The target is a type II toxin-antitoxin system death-on-curing family toxin from Meiothermus sp.

Target sequence: MPSPNSKEKYWYRYRGYQYPTVAYVEILHEAVIKEAGGLPGIKDQGLLDSAMHAPVRAVGGEDLYPTFFAKVAALGYFIARNHPFADGNKRTSFAVMADVLEKNGYYLQWEVSTATLIMPLLAAGHLEISGLRFALLHGCDLDTADDSL

Starting nanobody, numbered sequentially along the chain: QVQLVESGGGLVQPGGSLRLSCAASGFRSGLYTMGWFRQDPGKEREFVAALSWYDGSTAYADSVKGRFTISRDNAKNTLYLQMNNPKPEDTAVYYCARGLAGDGGYSAEDYYYWGQGTQVTVSS

This is the structural model for those sequences.
């Protein structure tokens, strides 16, 4: 018998896709720190809440990030850029993007060299959401010119 | 890349015991659920047991409750299924699987990585 209650705590549905809750990413960050080291804890709850709201953020009734991959890129971008956690913001950003993609049937196949290039650029503000979306599409072996994704 | 390798299958008599192992490698940081499924030829995979890797919580199919125990060894990245008092209907290929935490873990569709399987045969 399925257990429906655990899905609601960690994932929500919006416009045909599933996205992580704040509760999911908090526990994901704890796992990242346990594996890789660093200071635990949330530095700024408001920045974390804002980043996790990105998939559903809308202006004038239109989503600010209109496609699935744009929403995933926005999630990762704001975690890496805004530093809501004390440490591990880059690793948590990467992990949450990979988990959201996997939850929705996509697999991010970045090689180590690609991740090593992308994540520092993202954290430093040298890669914007549209560029990250492109890299995610490419990493999932999808057509990077597909405007519907 | 996650890789899952099952072992420990074989022939067991009713009322005996058998322990299956699943060695996991290539894990990235993340929340995940590990599970055991089984399959008879020509049938869909059937849920047996699941374990949330993060908090250790477990779930079991009604048909195996009280007889089978899922457990883990974090130091070895290994998942176990202890099969006590097996019955002929437990005969199947047993698969280890991995999915994300929070998915409930009862449906094969919730799991993204699968091992090759190990045969368990309960004879009488």
């Amino acid at each position: 018998m399925p257990s429906p209650n655990s899905k609601e705590k960690y994932w929500y549905r919006y416009r045909g896709y599933q996205y992580p809750t704040v509760a999911y990413v908090e526990i994901l960050h704890e796992a990242v720190i346990k594996e890789a080291g660093g200071l635990p804890g949330i530095k700024d709850q408001g920045l974390l809440d804002s980043a996790m709201h990105a998939p559903v953020r809308a202006v004038g009734g239109e989503d600010l990030y209109p496609t699935f991959f744009a929403k995933v890129a926005a999630l990762g971008y704001f975690i890496a850029r805004n530093h809501p956690f004390a440490d591990g913001n880059k690793r948590t950003s990467f992990a949450v993007m990979a988990d959201v993609l996997e939850k929705n049937g996509y697999y991010l196949q970045w090689e180590v060299s690609t991740a090593t290039l992308i994540m520092p650029l993202l954290a430093a503000g040298h890669l914007e959401i549209s560029g990250l979306r492109f890299a995610l599409l490419h990493g999932c072996d999808l057509d990077t010119a597909d405007d519907s994704l | 890349q996650v890789q899952l390798v099952e072992s420990g299958g074989g022939l067991v008599q009713p009322g005996g015991s058998l322990r299956l192992s699943c060695a996991a490698s290539g894990f990235r940081s993340g929340l995940y659920t590990m599970g055991w499924f089984r399959q008879d030829p020509g049938k869909e995979r059937e849920f047996v047991a699941a374990l949330s890797w993060y908090d250790g919580s477990t779930a079991y199919a009604d048909s195996v409750k009280g007889r089978f125990t899922i457990s883990r060894d974090n130091a070895k990245n290994t998942l176990y299924l202890q099969m006590n008092n097996p019955k002929p209907e437990d005969t199947a290929v047993y698969y280890c699987a991995r999915g994300l935490a929070g998915d409930g873990g009862y449906s094969a569709e919730d799991y993204y990585y699968w091992g090759q399987g190990t045969q368990v045969t309960v004879s009488s």

All structures and binding effects described here are computed, and none has been measured.

A101W, in the binder's CDR3, scores above the starting design. The alanine makes a backbone hydrogen bond to target W11, whereas the tryptophan packs against target P2, Y10 and I27. A broad aromatic ring probably suits these largely nonpolar neighbors, covering surface that a methyl group cannot reach. This design becomes the current lead.

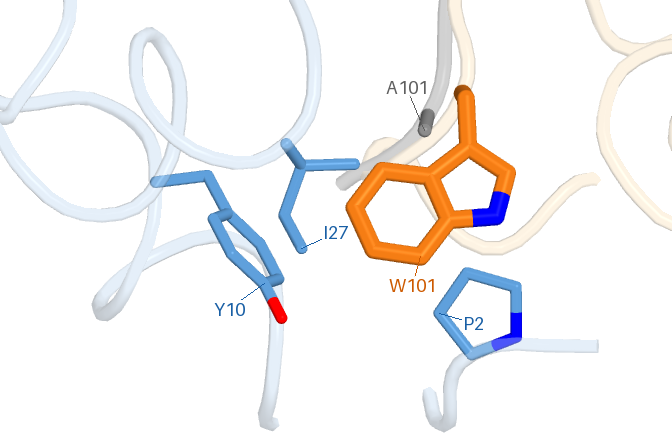
A101W beside target P2, Y10 and I27, with the old side chain in gray, the new one in orange and target residues in blue. Dashes in these pictures mark polar contacts in a single prediction; the description keeps to bonds found in a majority of the models.

G30A+L51M ranks level with the current lead and is not kept. In CDR1, the glycine grazes target E35, and the alanine grazes both A31 and E35. In CDR2, leucine and methionine alike only brush target M1. Small contacts come and go elsewhere, but neither side chain engages the target firmly, which may explain the tie.

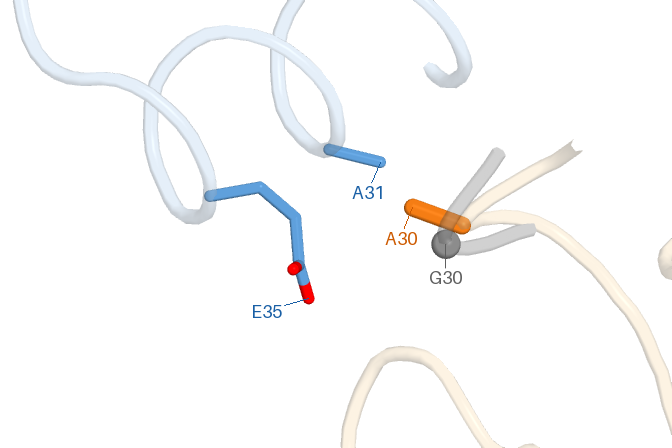
G30A with target A31 and E35.

With R98S in CDR3, the score is essentially unchanged. The arginine's salt bridge to target E102 disappears, and the short serine finds no lasting partner. Binder Y113 also stops packing on target Y107. However, binder G26 and S29 gain hydrogen bonds to target Y107 and D99, respectively, which may offset the losses. The current lead retains R98.

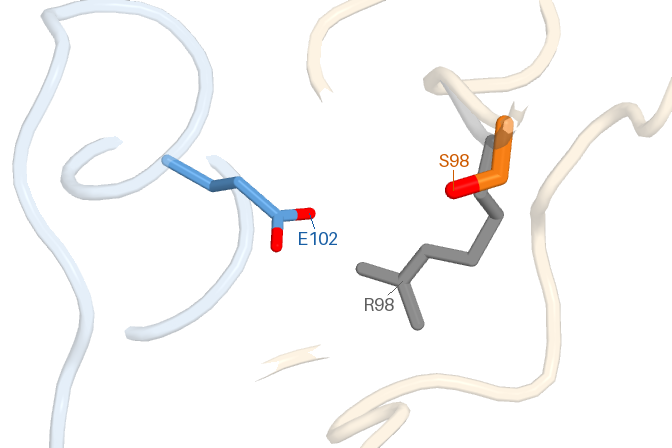
R98S with target E102.

A59Y, in CDR2, ranks lower than the current lead. The alanine packs against target M1, while the tyrosine rests on P4 instead, and binder S57 loses its hydrogen bond to the M1 backbone. The larger ring seems to disturb the fit around the target's N-terminus, so the alanine stays.

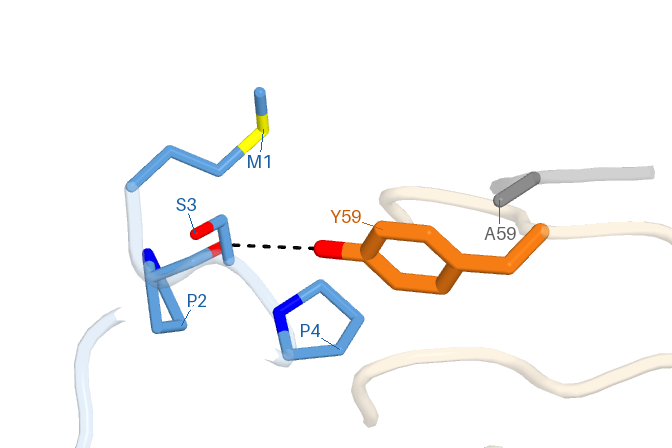
A59Y with target M1, P2, S3 and P4.

The CDR3 combination W101S+Y106L+Y112R scores below the current lead. Serine replaces the tryptophan's packing on target P2, Y10 and I27 with hydrogen bonds to W11, Y24, D99 and K103, plus some packing on Y24 and D99. Binder position 106 moves from target P4 to M1, and position 112 gives up packing on target K103 for a glancing contact with G105. The binder settles into a different pose, with its L100 leaving target W11 and D99. The new polar bonds may be poor compensation for lost aromatic surface, though the three substitutions cannot be judged separately.

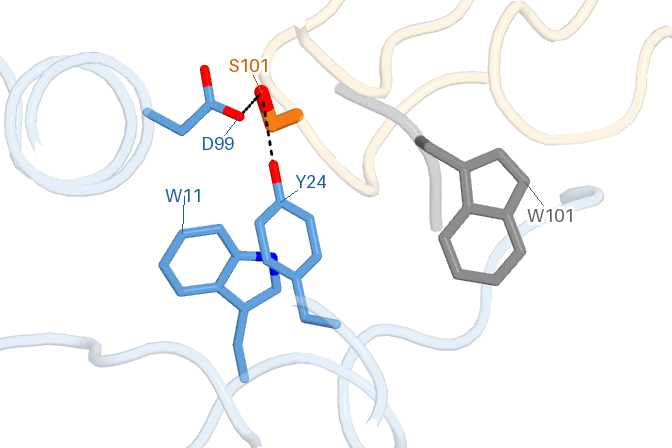
W101S with target W11, Y24 and D99, with the old binder superimposed on the new pose.

D103Y, also in CDR3, ranks lower than the current lead. The aspartate forms a salt bridge with target K103 and a backbone hydrogen bond to target K7. Tyrosine packs against both lysines and hydrogen-bonds to K103, but it carries no charge, and binder A59 loses its packing on target M1. An acid is plausibly the better partner for this positively charged spot.

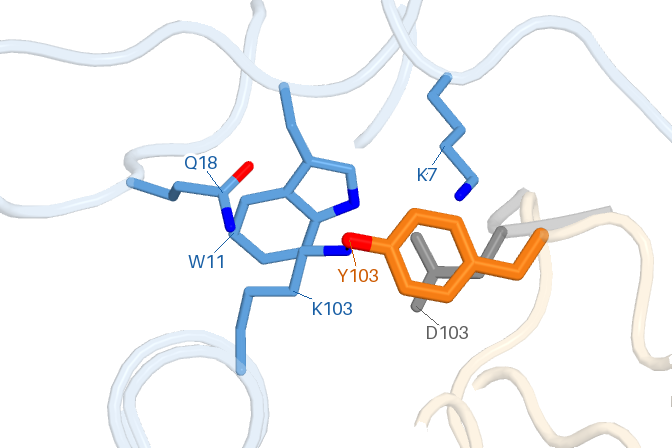
D103Y with target K7, W11, Q18 and K103.

Next door, G104Y scores below the current lead. The glycine lies lightly against target M1, P2, S3 and K7, and the tyrosine, for all its size, only skims P2 and K7. Binder D103, Y106 and Y113 lose contacts with target K7, P4 and E102, respectively. The bulky ring may unsettle CDR3 without finding a surface of its own.

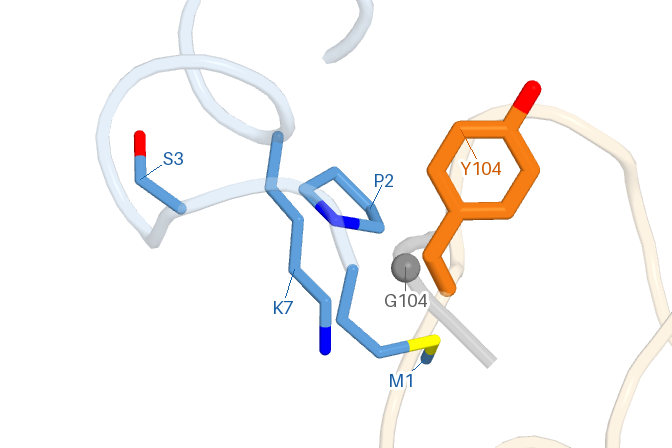
G104Y with target M1, P2, S3 and K7.

R28L+S29F+T58F ranks far lower than the current lead. Beforehand, R28 in CDR1 packs on target F94 and A98 and pairs with E102, while binder S29 lightly contacts target L28 and E35, and T58 in CDR2 brushes target M1. The variant cannot be placed reliably on the target, so its contacts offer no explanation. Crowding by the added phenylalanines is possible, but no single substitution can be blamed.

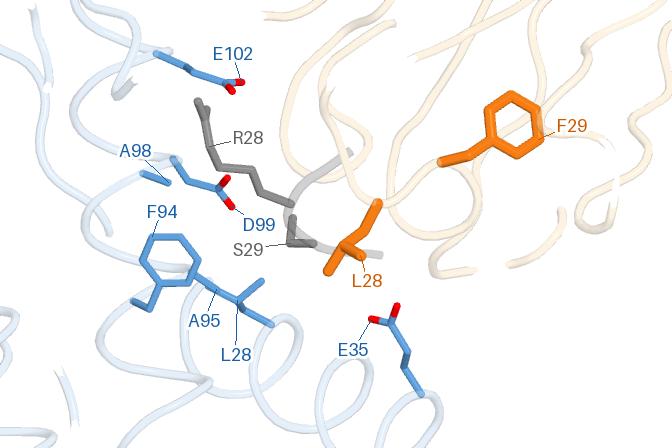
R28L and S29F with target L28, E35, F94, A95, A98, D99 and E102, with the variant overlaid on the earlier design's pose.

T33M+D103Y+Y113R scores below the current lead. In CDR1, methionine loses the threonine's faint contact with target M1. Tyrosine at binder position 103 again forfeits the salt bridge to target K103, this time only grazing S6 and K7. At the end of CDR3, Y113 hydrogen-bonds to target E102 and packs on E102 and Y107, whereas arginine merely brushes Y107. D103Y is unfavorable on its own, so the cost of the other two substitutions is unclear.

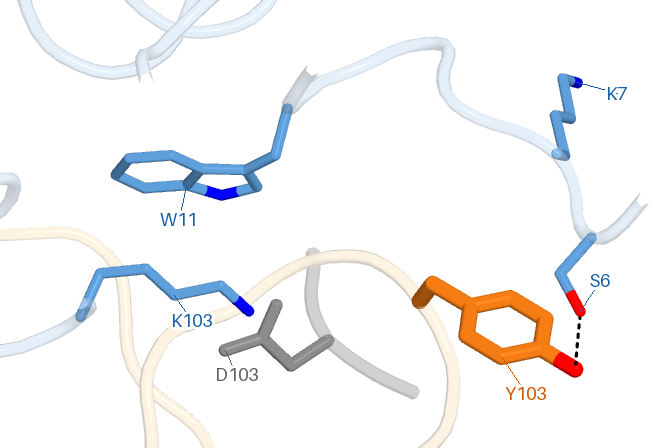
D103Y with target S6, K7, W11 and K103.

R28I+Y112F scores far above the current lead. Isoleucine in CDR1 gives up the arginine's salt bridge to target E102 and its packing on A98, settling against F94 and A95, a nonpolar helix surface well suited to a branched hydrocarbon. In CDR3, the tyrosine packs on target K103, but the phenylalanine lies against target E102, G105, Y106 and Y107 and makes a backbone hydrogen bond to Y107. Better nonpolar fit at these sites probably outweighs the contacts that binder S57, L100 and D103 lose. Neither substitution is tested alone, and both pass into the new lead.

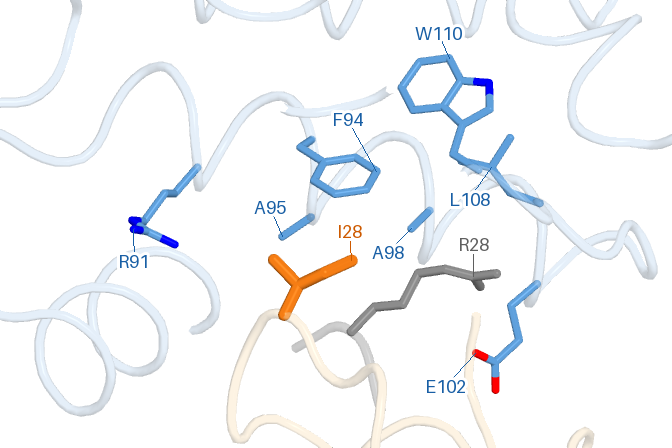
R28I with target R91, F94, A95, A98, E102, L108 and W110.

L31R+F112Y ranks far lower than the current lead. L31, in CDR1, nestles among target Y24, I27, L28 and A31, and binder F112 covers target E102 and G105 through Y107. No dependable pose emerges for the variant. Since earlier designs dock with tyrosine at position 112, the likelier cause is placing a charged arginine on a hydrophobic patch, although restoring the tyrosine may contribute.

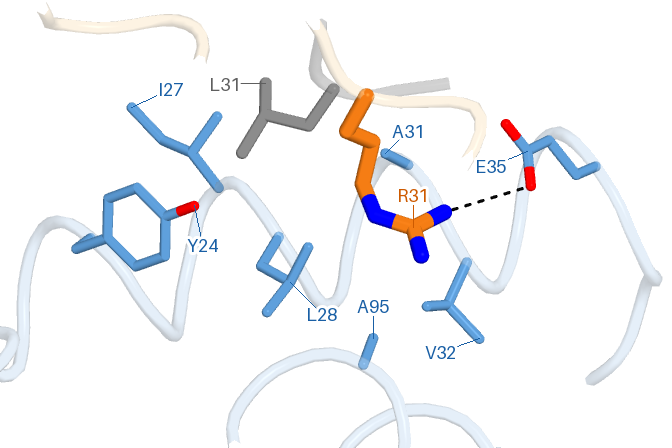
L31R with target Y24, I27, L28, A31, V32, E35 and A95.

For T33P+G105R, the score falls far below that of the current lead. Binder T33 in CDR1 and G105 in CDR3 have only marginal contact with target M1, and the variant yields no trustworthy pose. Such slight contacts do not explain the drop. Adding a proline and removing a glycine both restrict the backbone, so altered loop shapes are one possibility.

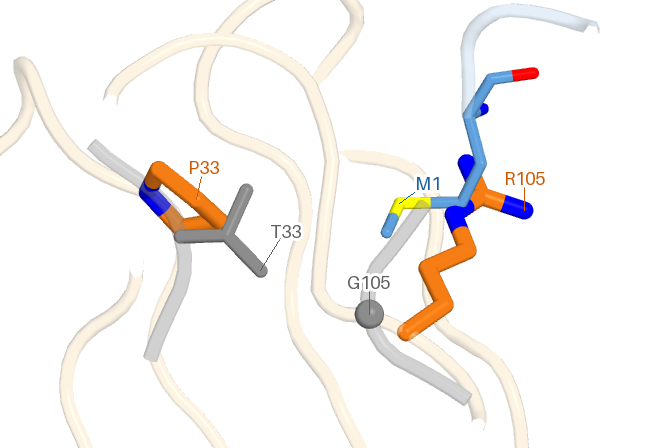
T33P and G105R with target M1, with the variant overlaid on the earlier design's pose.

I28P+S52G+G99N also ranks far lower than the current lead. Proline in CDR1 packs on target F94 and A95 just as isoleucine does. Glycine in CDR2 drops the serine's light contact with target M1, and asparagine in CDR3 grazes target E102, like the glycine it replaces. Binder T33, A50 and S57 even gain packing on the target's N-terminus. The contacts leave this result unexplained, though every substitution here changes backbone flexibility.

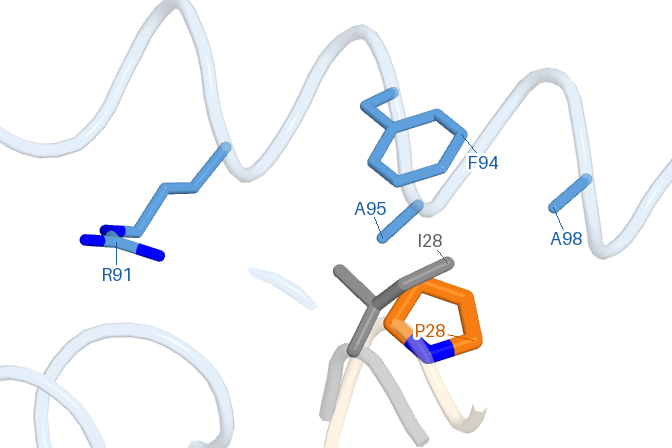
I28P with target R91, F94, A95 and A98.

M34L+G104D+Y106L ranks higher than the current lead. Position 34 in CDR1 has no stable target contact with either side chain. In CDR3, the glycine at 104 brushes target M1, the aspartate brushes M1 and S3, and leucine at 106 gives up the tyrosine's packing on M1. Elsewhere, binder I28 gains a backbone hydrogen bond to target R91, while binder D103 loses its salt bridge to target K103. With so little direct contact, the benefit may come from how the loops sit. All three substitutions are carried forward.

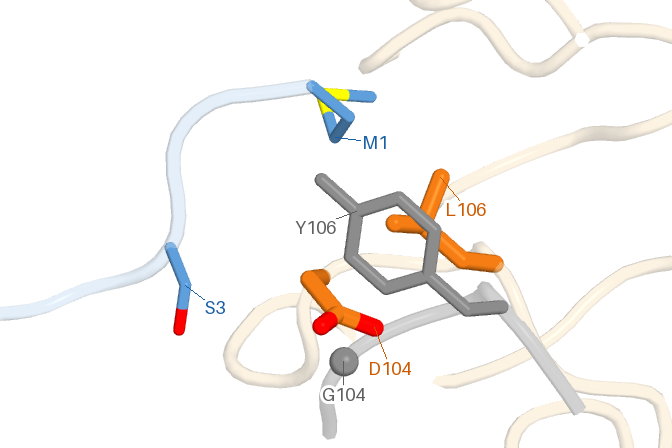
G104D and Y106L with target M1 and S3.

S29R+S57Y scores far below the current lead. The serine in CDR1 sits close to target L28, A31, V32, E35 and A95, while arginine only skims E35 and D99. In CDR2, tyrosine turns light contact with target M1 and P2 into packing. The pose moves, and binder I28 loses its hold on target R91, F94 and A95. Binder F27 picks up target F94, and binder D103 and D110 form salt bridges with target K103 and K7, respectively, but these apparently do not compensate. Arginine may be too large for the serine's space, though the tyrosine could also drive the shift.

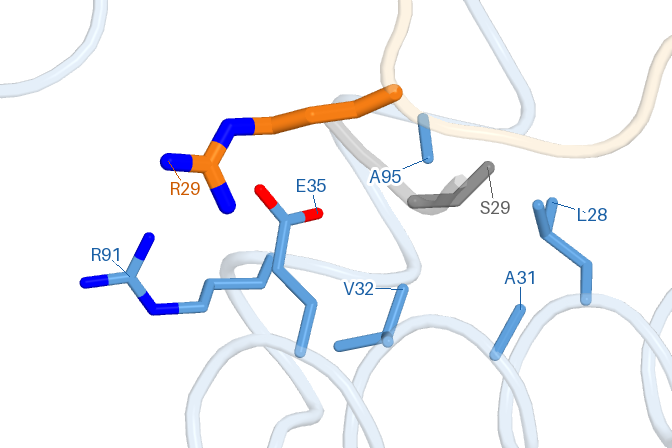
S29R with target L28, A31, V32, E35, R91 and A95.

The best design overall is R28I+M34L+A101W+G104D+Y106L+Y112F, which ranks far higher than the starting nanobody and has a confidently predicted interface.

Final sequence: QVQLVESGGGLVQPGGSLRLSCAASGFISGLYTLGWFRQDPGKEREFVAALSWYDGSTAYADSVKGRFTISRDNAKNTLYLQMNNPKPEDTAVYYCARGLWGDDGLSAEDYFYWGQGTQVTVSS

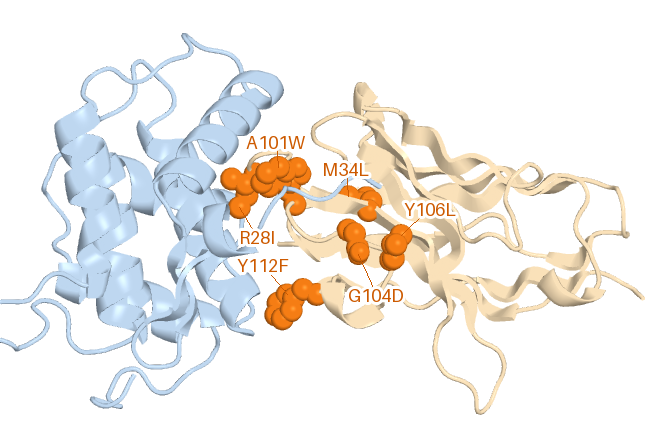
The final complex, with the target in pale blue, the binder in pale orange and side chains that differ from the start as orange spheres.

For this target, the predictions favor well-fitted nonpolar side chains. Binder position 101 suits a large aromatic, with tryptophan finally covering target P4, Y10, Y24 and I27. Binder I28 on target F94 and A95, and L31 on target Y24, I27, L28 and A31, supply aliphatic packing. Binder F112 and Y113 bring rings to target E102 and Y107, while binder L100 lies along target D99, E102 and K103. In CDR2, Y54 packs on target I27 and A31 and hydrogen-bonds to E30.

Among charged contacts, the predictions prefer aspartate to tyrosine at binder position 103, near target K7 and K103; it pairs with K7 in the final model. The salt bridge from binder R98 to target E102 persists but appears dispensable.

The predictions disfavor tyrosine at binder positions 59 and 104, near the target's N-terminus. Less certainly, because the evidence comes from combined substitutions, they argue against bulk at 29, charge at 31, proline at 28 or 33, and replacing the glycines at 99 and 105.